# Designing an antibody Fv against a plant chitinase

The target is a chitinase, or possibly one domain of it, from a flowering plant of the Pentapetalae. The site is a cluster of loops beside a helix.

Target sequence: MSLVFFPPIPCRGVAKYLWNNFLGGHSNSRPLGNAVLDGIDFDIEGGTSKYWDVLAKALKGYRKSIILSAAPQCPYPDAWLGTTINTGVFNYVWVQFYNNPPCQYSGNAANLLRYWKSIPANKIFLGLPASPAAAGSGYIPPDKLILEVLPNIKRSPKYGGVMLWSKYYDKGYSSAIKPHVLALDQA

Starting antibody Fv: VH: QVQLVESGGGVVQPGRSLRLSCAASGFTVSLSMMHWVRQAPGKGLEWVAVMMGGGGATDYVDSVKGRFTISRDNSKNTLYLQMNRLRAEDTAVYYCAREIVIPLYEGGRRYYFIMDVWGQGTTVTVSS VL: DIQMTQSPSSLSASVGDRVTITCRASQGIGKYLGWYQQKPGKAPKRLIYAADKLESGVPSRFSGSGSGTEFTLTISSVQPEDFVTYYCLQLLSIPYTFGGGTKVEIK

This is the structural model for those sequences.
Amino acid sequence: MSLVFFPPIPCRGVAKYLWNNFLGGHSNSRPLGNAVLDGIDFDIEGGTSKYWDVLAKALKGYRKSIILSAAPQCPYPDAWLGTTINTGVFNYVWVQFYNNPPCQYSGNAANLLRYWKSIPANKIFLGLPASPAAAGSGYIPPDKLILEVLPNIKRSPKYGGVMLWSKYYDKGYSSAIKPHVLALDQA
Amino acid sequence: QVQLVESGGGVVQPGRSLRLSCAASGFTVSLSMMHWVRQAPGKGLEWVAVMMGGGGATDYVDSVKGRFTISRDNSKNTLYLQMNRLRAEDTAVYYCAREIVIPLYEGGRRYYFIMDVWGQGTTVTVSS
Amino acid sequence: DIQMTQSPSSLSASVGDRVTITCRASQGIGKYLGWYQQKPGKAPKRLIYAADKLESGVPSRFSGSGSGTEFTLTISSVQPEDFVTYYCLQLLSIPYTFGGGTKVEIK
Repeated sequence: MSLVFFPPIPCRGVAKYLWNNFLGGHSNSRPLGNAVLDGIDFDIEGGTSKYWDVLAKALKGYRKSIILSAAPQCPYPDAWLGTTINTGVFNYVWVQFYNNPPCQYSGNAANLLRYWKSIPANKIFLGLPASPAAAGSGYIPPDKLILEVLPNIKRSPKYGGVMLWSKYYDKGYSSAIKPHVLALDQA
Repeated sequence: QVQLVESGGGVVQPGRSLRLSCAASGFTVSLSMMHWVRQAPGKGLEWVAVMMGGGGATDYVDSVKGRFTISRDNSKNTLYLQMNRLRAEDTAVYYCAREIVIPLYEGGRRYYFIMDVWGQGTTVTVSS
Repeated sequence: DIQMTQSPSSLSASVGDRVTITCRASQGIGKYLGWYQQKPGKAPKRLIYAADKLESGVPSRFSGSGSGTEFTLTISSVQPEDFVTYYCLQLLSIPYTFGGGTKVEIK
């Protein structure tokens, strides 16, 4: 779920609202009725870079088992979420390694691997375009991904897998890489 | 105010070691890409090393690999350059610099990289 | 590695002249190029980022252009304080590389 606030709202109030209306709390007017979400995804691409860490920590304060995830772009720190990612509060981080030439694959993996290794998260999913049409830049041919990228990151305890943007653009990419993506012996 | 202050330069004999420091104020070193750049007397600028923010991946110009080590102490907000087996060609003014990421709209959101803050430099002279 | 070839290595100009400095990259770097000014004994100062974006506080007589492999810094009417050295810097890929520099001299 993406949140944009104008003007800034006290993050404890937003956390209480989310808890009571979508998570394990109570409200007379829950938007999804009796449904209870397992977590919140922070897909922040505008507004402010401030207060997301306070919001994330407040949500974890209601229940530690709440799943928090973020979908940053590969420049580190991300313009909107970088400070919050650095706290380690996110369970999963879906990093977009495309549309940013300095940190994407560009004929070799060196830049991508340098940025990937530097992201401070418990689990990192390598976000990629499923075809050349899915992004303006950063497409990695399956053979290059398998040979140049995956061997260098699969050993890491923070490797979570590959995320493809998107099902609409996936014309065989997922099938080609699937045998090589799964962690064989990960903790 | 964002500021970088280098120290630790001096005159040393070839083969010796020296550690440069770069004390930062006004921002957090561990969240930024940090660089060392040098300039030999009468010469141009040469990039030397980077330490990435976060997990701290590093890289170096070929001429110093195996001899120089970039590091940081997050509790002191300070970047270091350990220079071992110094040579005459390492004689230079050494600058530390911060790199930042700026989002711009150019056919969609794009991120551009800028070395925005530089220290005033510290001089290393390697001579007999 | 990406090589940056900067030309000329030096030039002479009078106050008010139009000055043009060129950098060529050994491979395409998009707009991941900055222009820096360096006065003697001082650290470099950023003039242009993203090839053609003017840094806040830099006089409007400075401009940048180019994309890919060819880049130009232009000073439309050189002023006395502009007779210093200029560098381009590619910021696409580590190792980052500077051009060789251009010293702009009076006369």

The loops include E45–G47, Q73–W80 and N99–P102, while the helix presents N111, R114, Y115, K117 and S118. Target residues have no prefix, H: and L: mark the antibody's heavy and light chains, and numbering runs sequentially along each chain.

All structures and binding effects here are a model's informed guesses, not measurements. Each trial modifies the best design so far, called the parent, and is compared with it.

## The heavy chain across the helix and loops

Trial 1, H:G54E/H:D59S, is predicted to bind much worse. In the parent, H:G54 grazes Y76, S118 and P120, and H:D59 forms a salt bridge with R114. The variant cannot be placed reliably. Serine gives up the charge pairing and glutamate may crowd the turn, but the two effects cannot be separated.

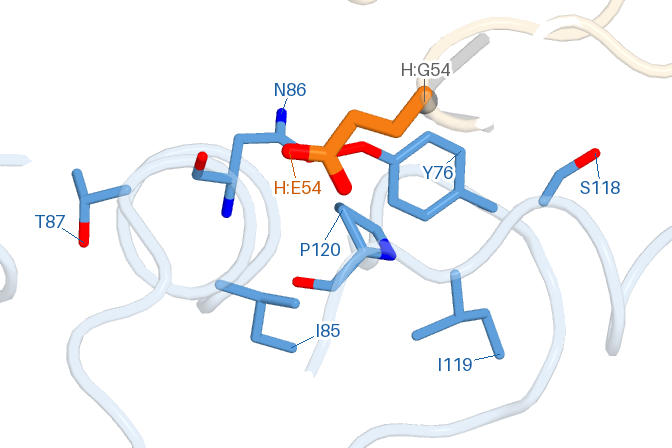
H:G54E laid onto the parent's pose near Y76, S118 and P120, with the old side chain gray, the new one orange and target residues blue. In every panel, a dashed line is a polar contact in that particular model; the text counts only contacts that most of the models share.

Trial 2 makes H:Y111T alone, and the modelled interaction gets weaker. The tyrosine lies against Q73, P75 and A79, hydrogen-bonds to Q73 and D78, and reaches N100 through its backbone. With threonine, the pose becomes uncertain. A short side chain presumably cannot supply both the ring's surface and its distant hydroxyl.

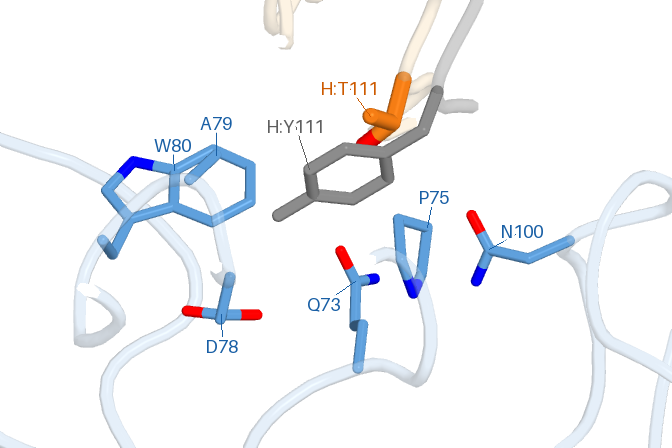
H:Y111T among Q73, P75, D78, A79 and N100.

For trial 3, H:G56Q/H:R109F, the predicted effect is strongly negative. H:G56 only brushes S118, while H:R109 donates a hydrogen bond to the E45 backbone. Phenylalanine cannot make that bond, but with a second substitution and no dependable pose, the cause stays open.

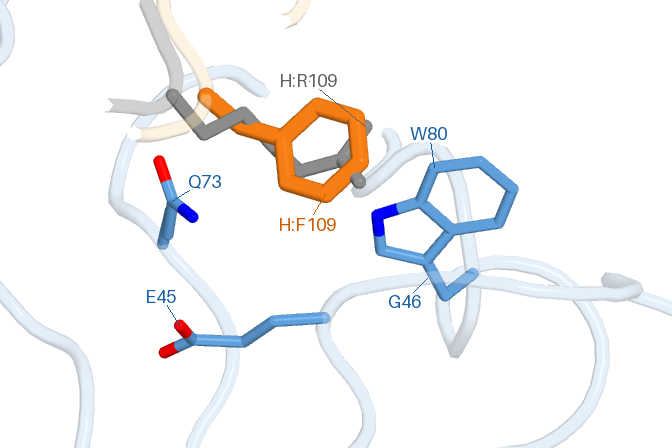
H:R109F beside E45, G46, Q73 and W80.

## The light chain and the target's prolines

In trial 4, H:P103K/L:Y32Q makes the modelled interaction far weaker. H:P103 rests on A79 and W80, and L:Y32 on P101 and P102. Both are pairings of proline with an aromatic ring, a common way to bury nonpolar surface. Flexible polar replacements probably suit them poorly, and no clear binding mode emerges.

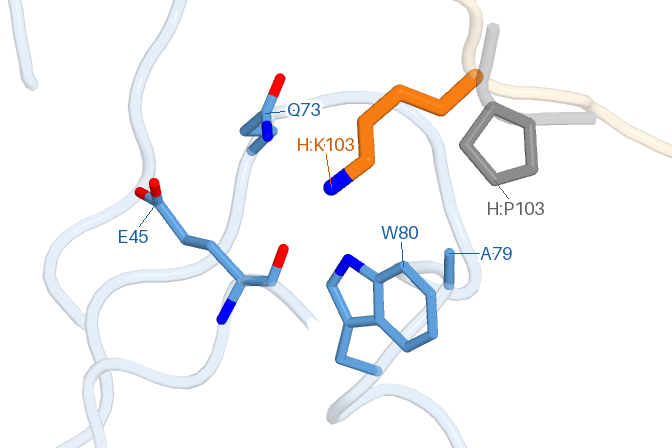
H:P103K overlaid on the parent's pose near A79 and W80.

Trial 5 combines H:G53K/H:G55D/L:Y32F and is predicted to bind much worse, with its placement unresolved. In the parent, H:G53 skims Y76 and S118, and H:G55 makes a backbone-to-backbone hydrogen bond with S118. Phenylalanine keeps the ring that covers P101 and P102, so the charged additions to CDR-H2 are plausible but unproven suspects.

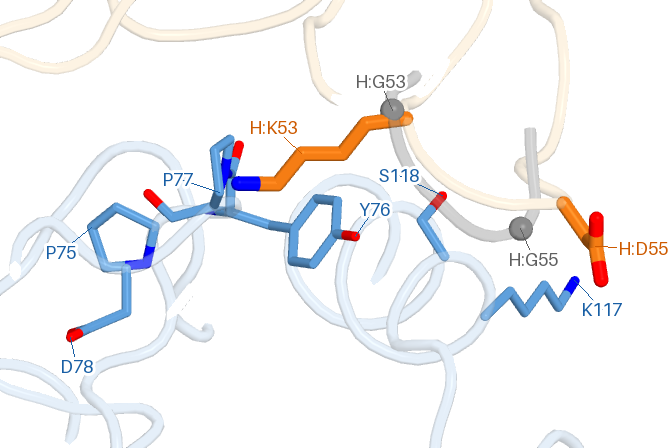
H:G53K and H:G55D laid onto the parent's pose near Y76, K117 and S118.

The predicted effect of trial 6, H:V101T/L:Y32W, is negative. Threonine puts a hydroxyl where H:V101 offers nonpolar contact to P75, and tryptophan enlarges the ring facing P101 and P102. Either might spoil the fit, though the model gives no trustworthy pose to check.

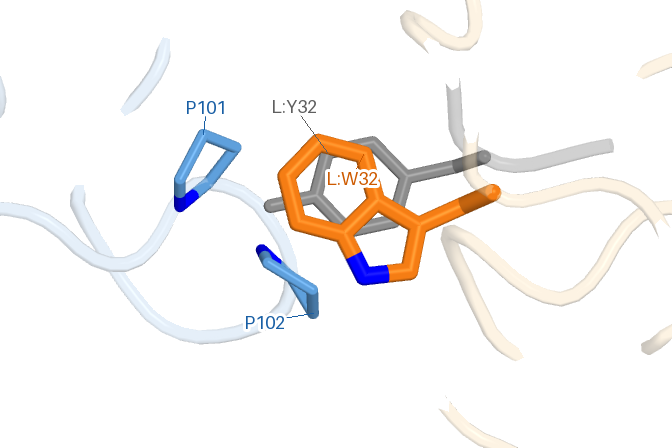
L:Y32W next to P101 and P102.

## The end of the helix and the rim of the site

Trial 7, H:G55Q, is predicted to bind better. The backbone hydrogen bond with S118 survives, and the new side chain lies along S118, I119 and P120 and hydrogen-bonds to K158. Glutamine seems to suit this spot because its methylenes cover surface while its amide reaches the lysine. This design becomes the parent.

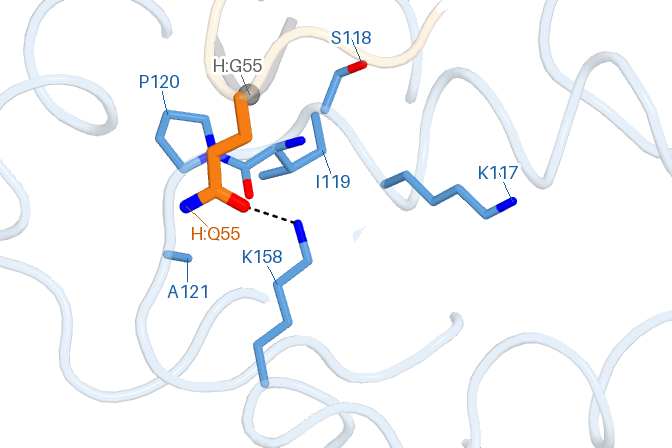
H:G55Q with S118, I119, P120 and K158.

With H:L31V/H:P103A/L:L91S in trial 8, the modelled interaction gets much weaker. The original residues contact N86, the A79/W80 patch and, faintly, P102, respectively. Every replacement is smaller, so lost packing is a reasonable guess, but the variant has no reliable pose to confirm it.

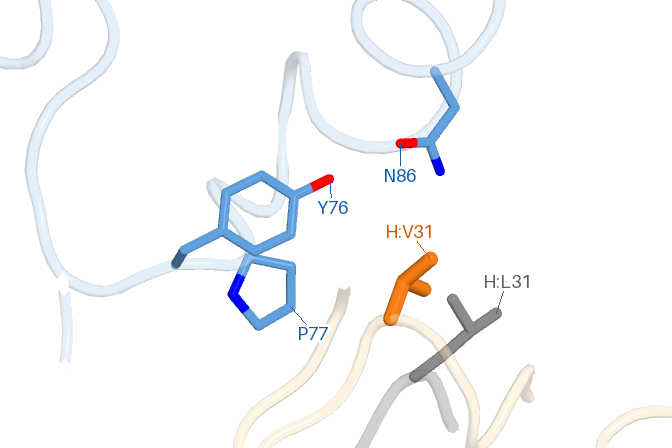
H:L31V near Y76, P77 and N86.

Trial 9, H:P103L/L:Y32K/L:L91K, also has a strongly negative predicted effect and no settled pose. Leucine keeps the contact facing A79 and W80 nonpolar but lacks proline's backbone constraint. The lysines bring positive charge toward P101 and P102, which offer nothing to balance it. Any of these could contribute.

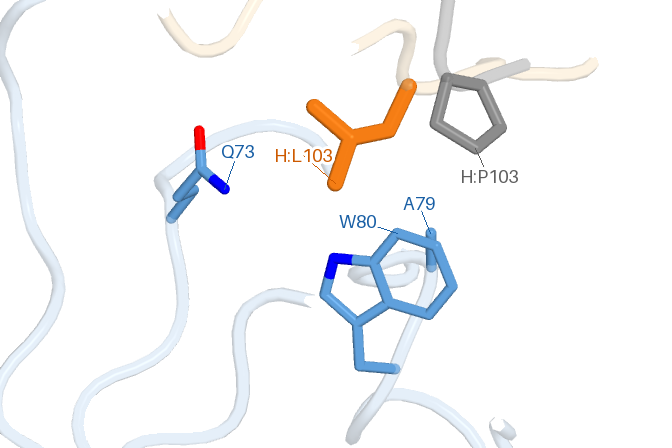
H:P103L superimposed on the parent's pose beside A79 and W80.

Trial 10 pairs H:G54S/L:I94T and is predicted to bind far worse. H:G54 sits lightly against Y76, S118 and P120, and L:I94 leans on R114. The variant's placement is uncertain, and the old contacts hardly explain such a drop from modest changes. The turn may need a backbone shape that glycine adopts most easily.

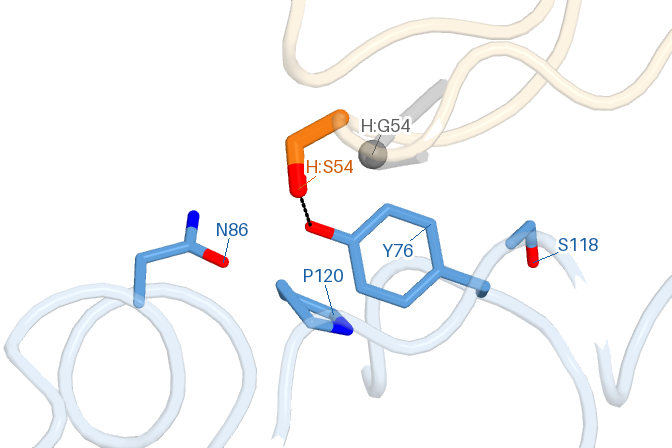
H:G54S near Y76, S118 and P120.

Trial 11, H:Q55H/H:F113T/L:L92F, weakens the modelled interaction sharply and leaves no convincing pose. It replaces the glutamine that reaches K158, the phenylalanine spanning P75, P102 and Y115, and the leucine against P101 and P102. Losing the H:F113 ring looks costly, but its share is not isolated.

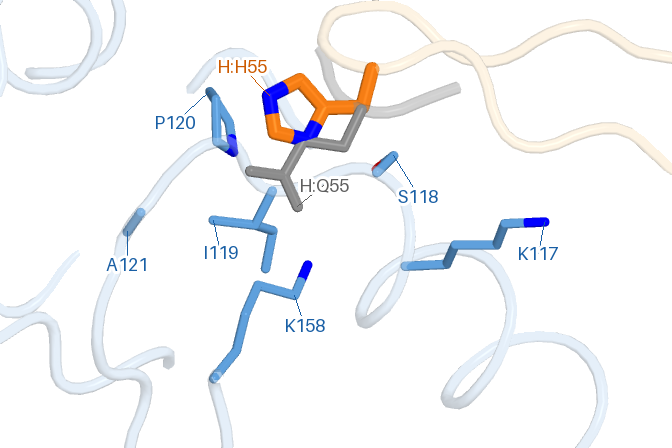
H:Q55H beside S118, I119, P120 and K158.

## The CDR-H3 tip and the loops around Y76

For trial 12, H:R109P/L:I94V, the predicted effect is positive. The arginine's hydrogen bond and packing with E45 give way to a proline that only grazes E45 and Q73, while L:V94 keeps the contact with R114. Elsewhere, H:D59 loses its salt bridge and H:F113 its contact with Y115.

These contacts do not explain the gain. Proline may stabilize a useful loop shape, but the valine could also contribute. Both substitutions are carried forward.

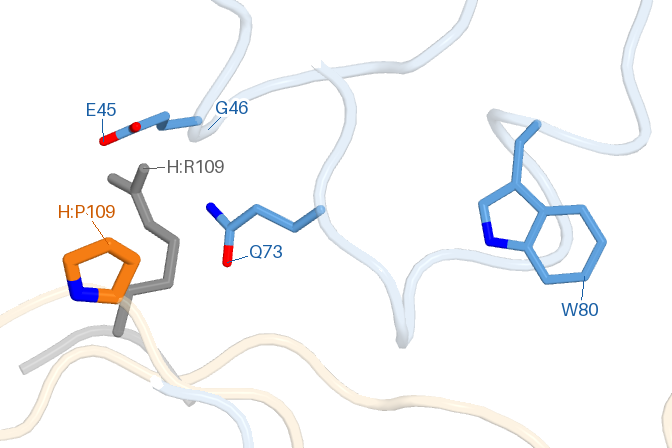
H:R109P near E45, G46, Q73 and W80.

Trial 13, H:L31S/H:Q55G, is predicted to bind worse. H:L31 has no consistent target contact in this parent, and serine just brushes P77. H:G55 keeps the S118 backbone bond but gives up the side-chain packing and the bond to K158, and H:F113 comes off P75. These losses fit the decline without showing which substitution causes it.

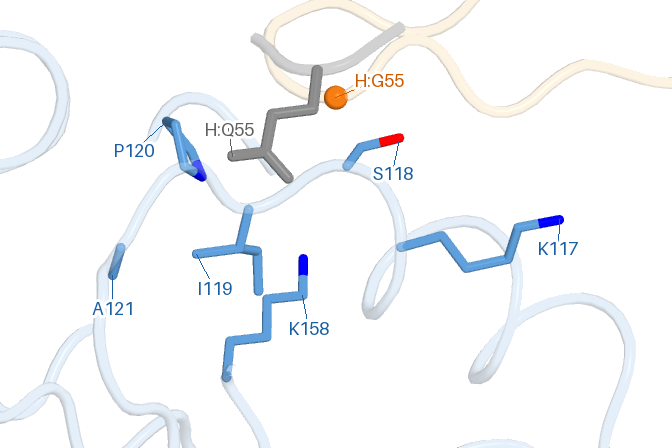
H:Q55G beside S118, I119, P120 and K158.

In trial 14, H:G53D/L:Y32R, the modelled interaction gets much weaker. The Fv adopts a different pose, in which H:D53 packs against K117 and forms a salt bridge with it, where glycine only skimmed S118. L:R32 leaves P101 and P102 and makes glancing contact with Y76 and Y115. The new charge pair apparently cannot make up for the original arrangement.

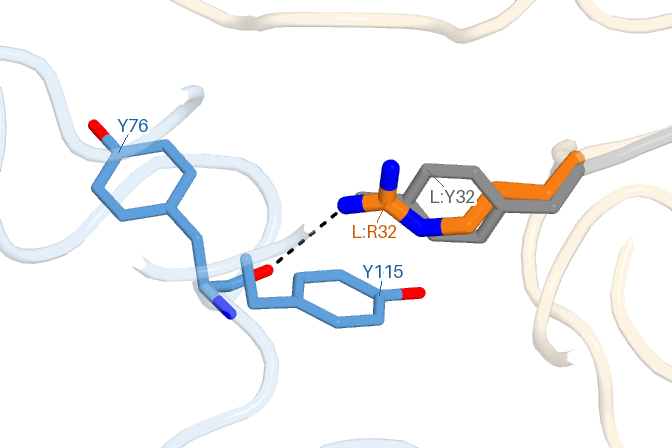
L:Y32R near Y76 and Y115, with the old binder laid onto the new pose.

Trial 15, H:M33Q/H:G56Y/H:R110G, is predicted to bind better. H:Q33 hydrogen-bonds to the Y76 backbone, whereas methionine only grazed Y115. H:G110 makes a backbone hydrogen bond to Q73, where arginine had no lasting contact. H:Y56 brushes K117, much as glycine brushed S118. Nearby, H:A57 trades its hydrogen bond to S118 for packing on K117 and S118, and the H:D59–R114 salt bridge returns.

The amide may satisfy an exposed backbone group, and glycine may let CDR-H3 settle closer, though no substitution can be credited alone. All three enter the parent.

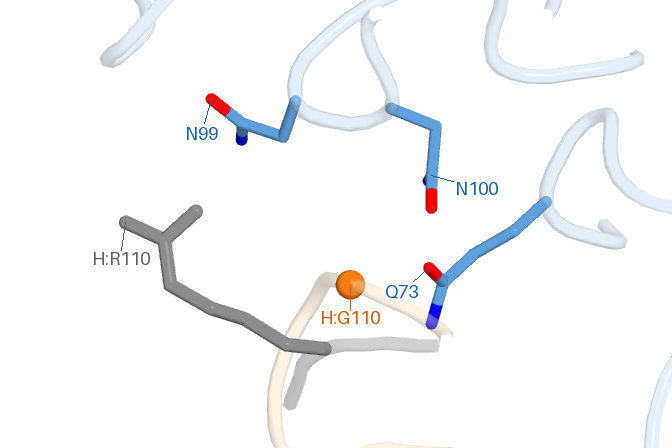
H:R110G with Q73, N99 and N100.

## The CDR-H2 turn

Trial 16, H:G53E/H:G54V/H:V101S, has a strongly negative predicted effect, and the pose is no longer well defined. Both glycines lie close to Y76 and S118, where side chains may crowd the target or distort the turn. Serine also reduces the nonpolar surface that H:V101 presents to P75.

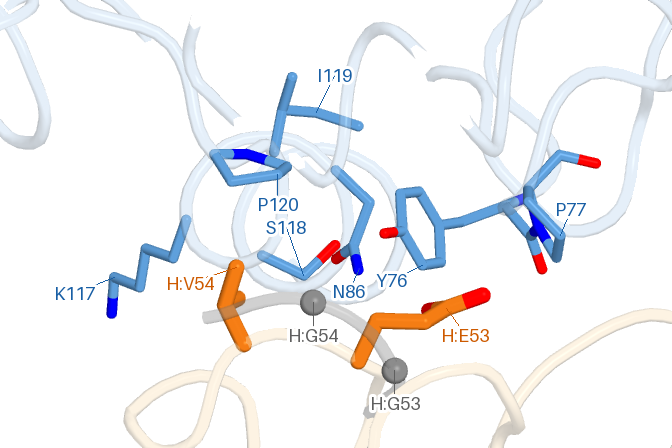
H:G54V and H:G53E laid onto the parent's pose near Y76, S118 and P120.

Trial 17 makes H:Q55G alone, and the modelled interaction is essentially unchanged. The S118 backbone bond persists, while the packing along S118, I119 and P120 and the bond to K158 disappear. The benefit seen in trial 7 thus seems to depend on the surrounding sequence, and trial 13 cannot simply be blamed on this reversion. The parent keeps H:Q55.

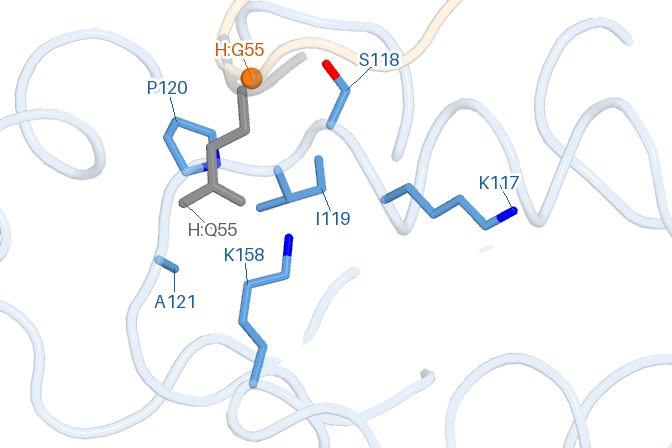
H:Q55G near S118, I119, P120 and K158.

## The whole interface

The best design is the one from trial 15, carrying H:M33Q/H:G55Q/H:G56Y/H:R109P/H:R110G/L:I94V. It is predicted to bind far better than the starting Fv, with a confidently modelled interface.

Its sequence is: VH: QVQLVESGGGVVQPGRSLRLSCAASGFTVSLSQMHWVRQAPGKGLEWVAVMMGGQYATDYVDSVKGRFTISRDNSKNTLYLQMNRLRAEDTAVYYCAREIVIPLYEGGPGYYFIMDVWGQGTTVTVSS VL: DIQMTQSPSSLSASVGDRVTITCRASQGIGKYLGWYQQKPGKAPKRLIYAADKLESGVPSRFSGSGSGTEFTLTISSVQPEDFVTYYCLQLLSVPYTFGGGTKVEIK

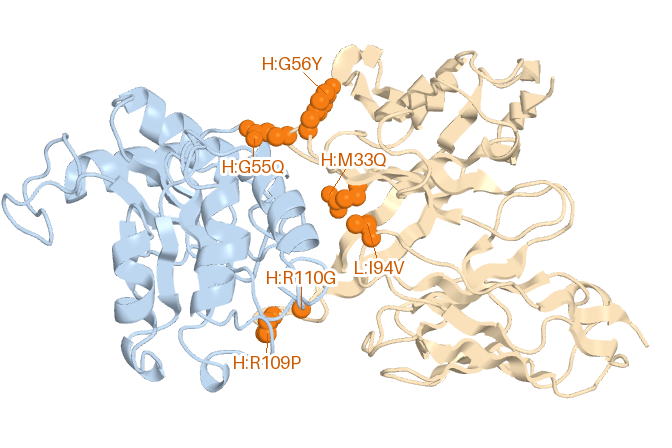
The final complex, with the target pale blue, the binder pale orange and side chains that differ from the start as orange spheres.

The predictions favor rings and compact nonpolar side chains over the target's proline-rich loops. H:Y111, which combines packing with hydrogen bonding around Q73–A79, has direct support from a single substitution. Evidence from combined changes favors keeping H:V101 and H:F113 on P75, H:P103 on A79 and W80, and L:Y32 and L:L92 on P101 and P102.

Along the helix, the favored design has nonpolar H:M52, H:A57 and L:V94, acidic H:D59 opposite R114, and a backbone bond from H:55 to S118, where glutamine helps in one background and is dispensable in another. It also places an amide at H:33 by the Y76 backbone and uses H:P109 and H:G110 at a CDR-H3 tip that binds E45 and Q73 through its backbone.

The predictions argue against adding side chains at H:G53 or H:G54, shrinking the central aromatics, and putting charged residues against the prolines or W80. Most of these warnings come from grouped substitutions, so they are firmer as a pattern than at any one position.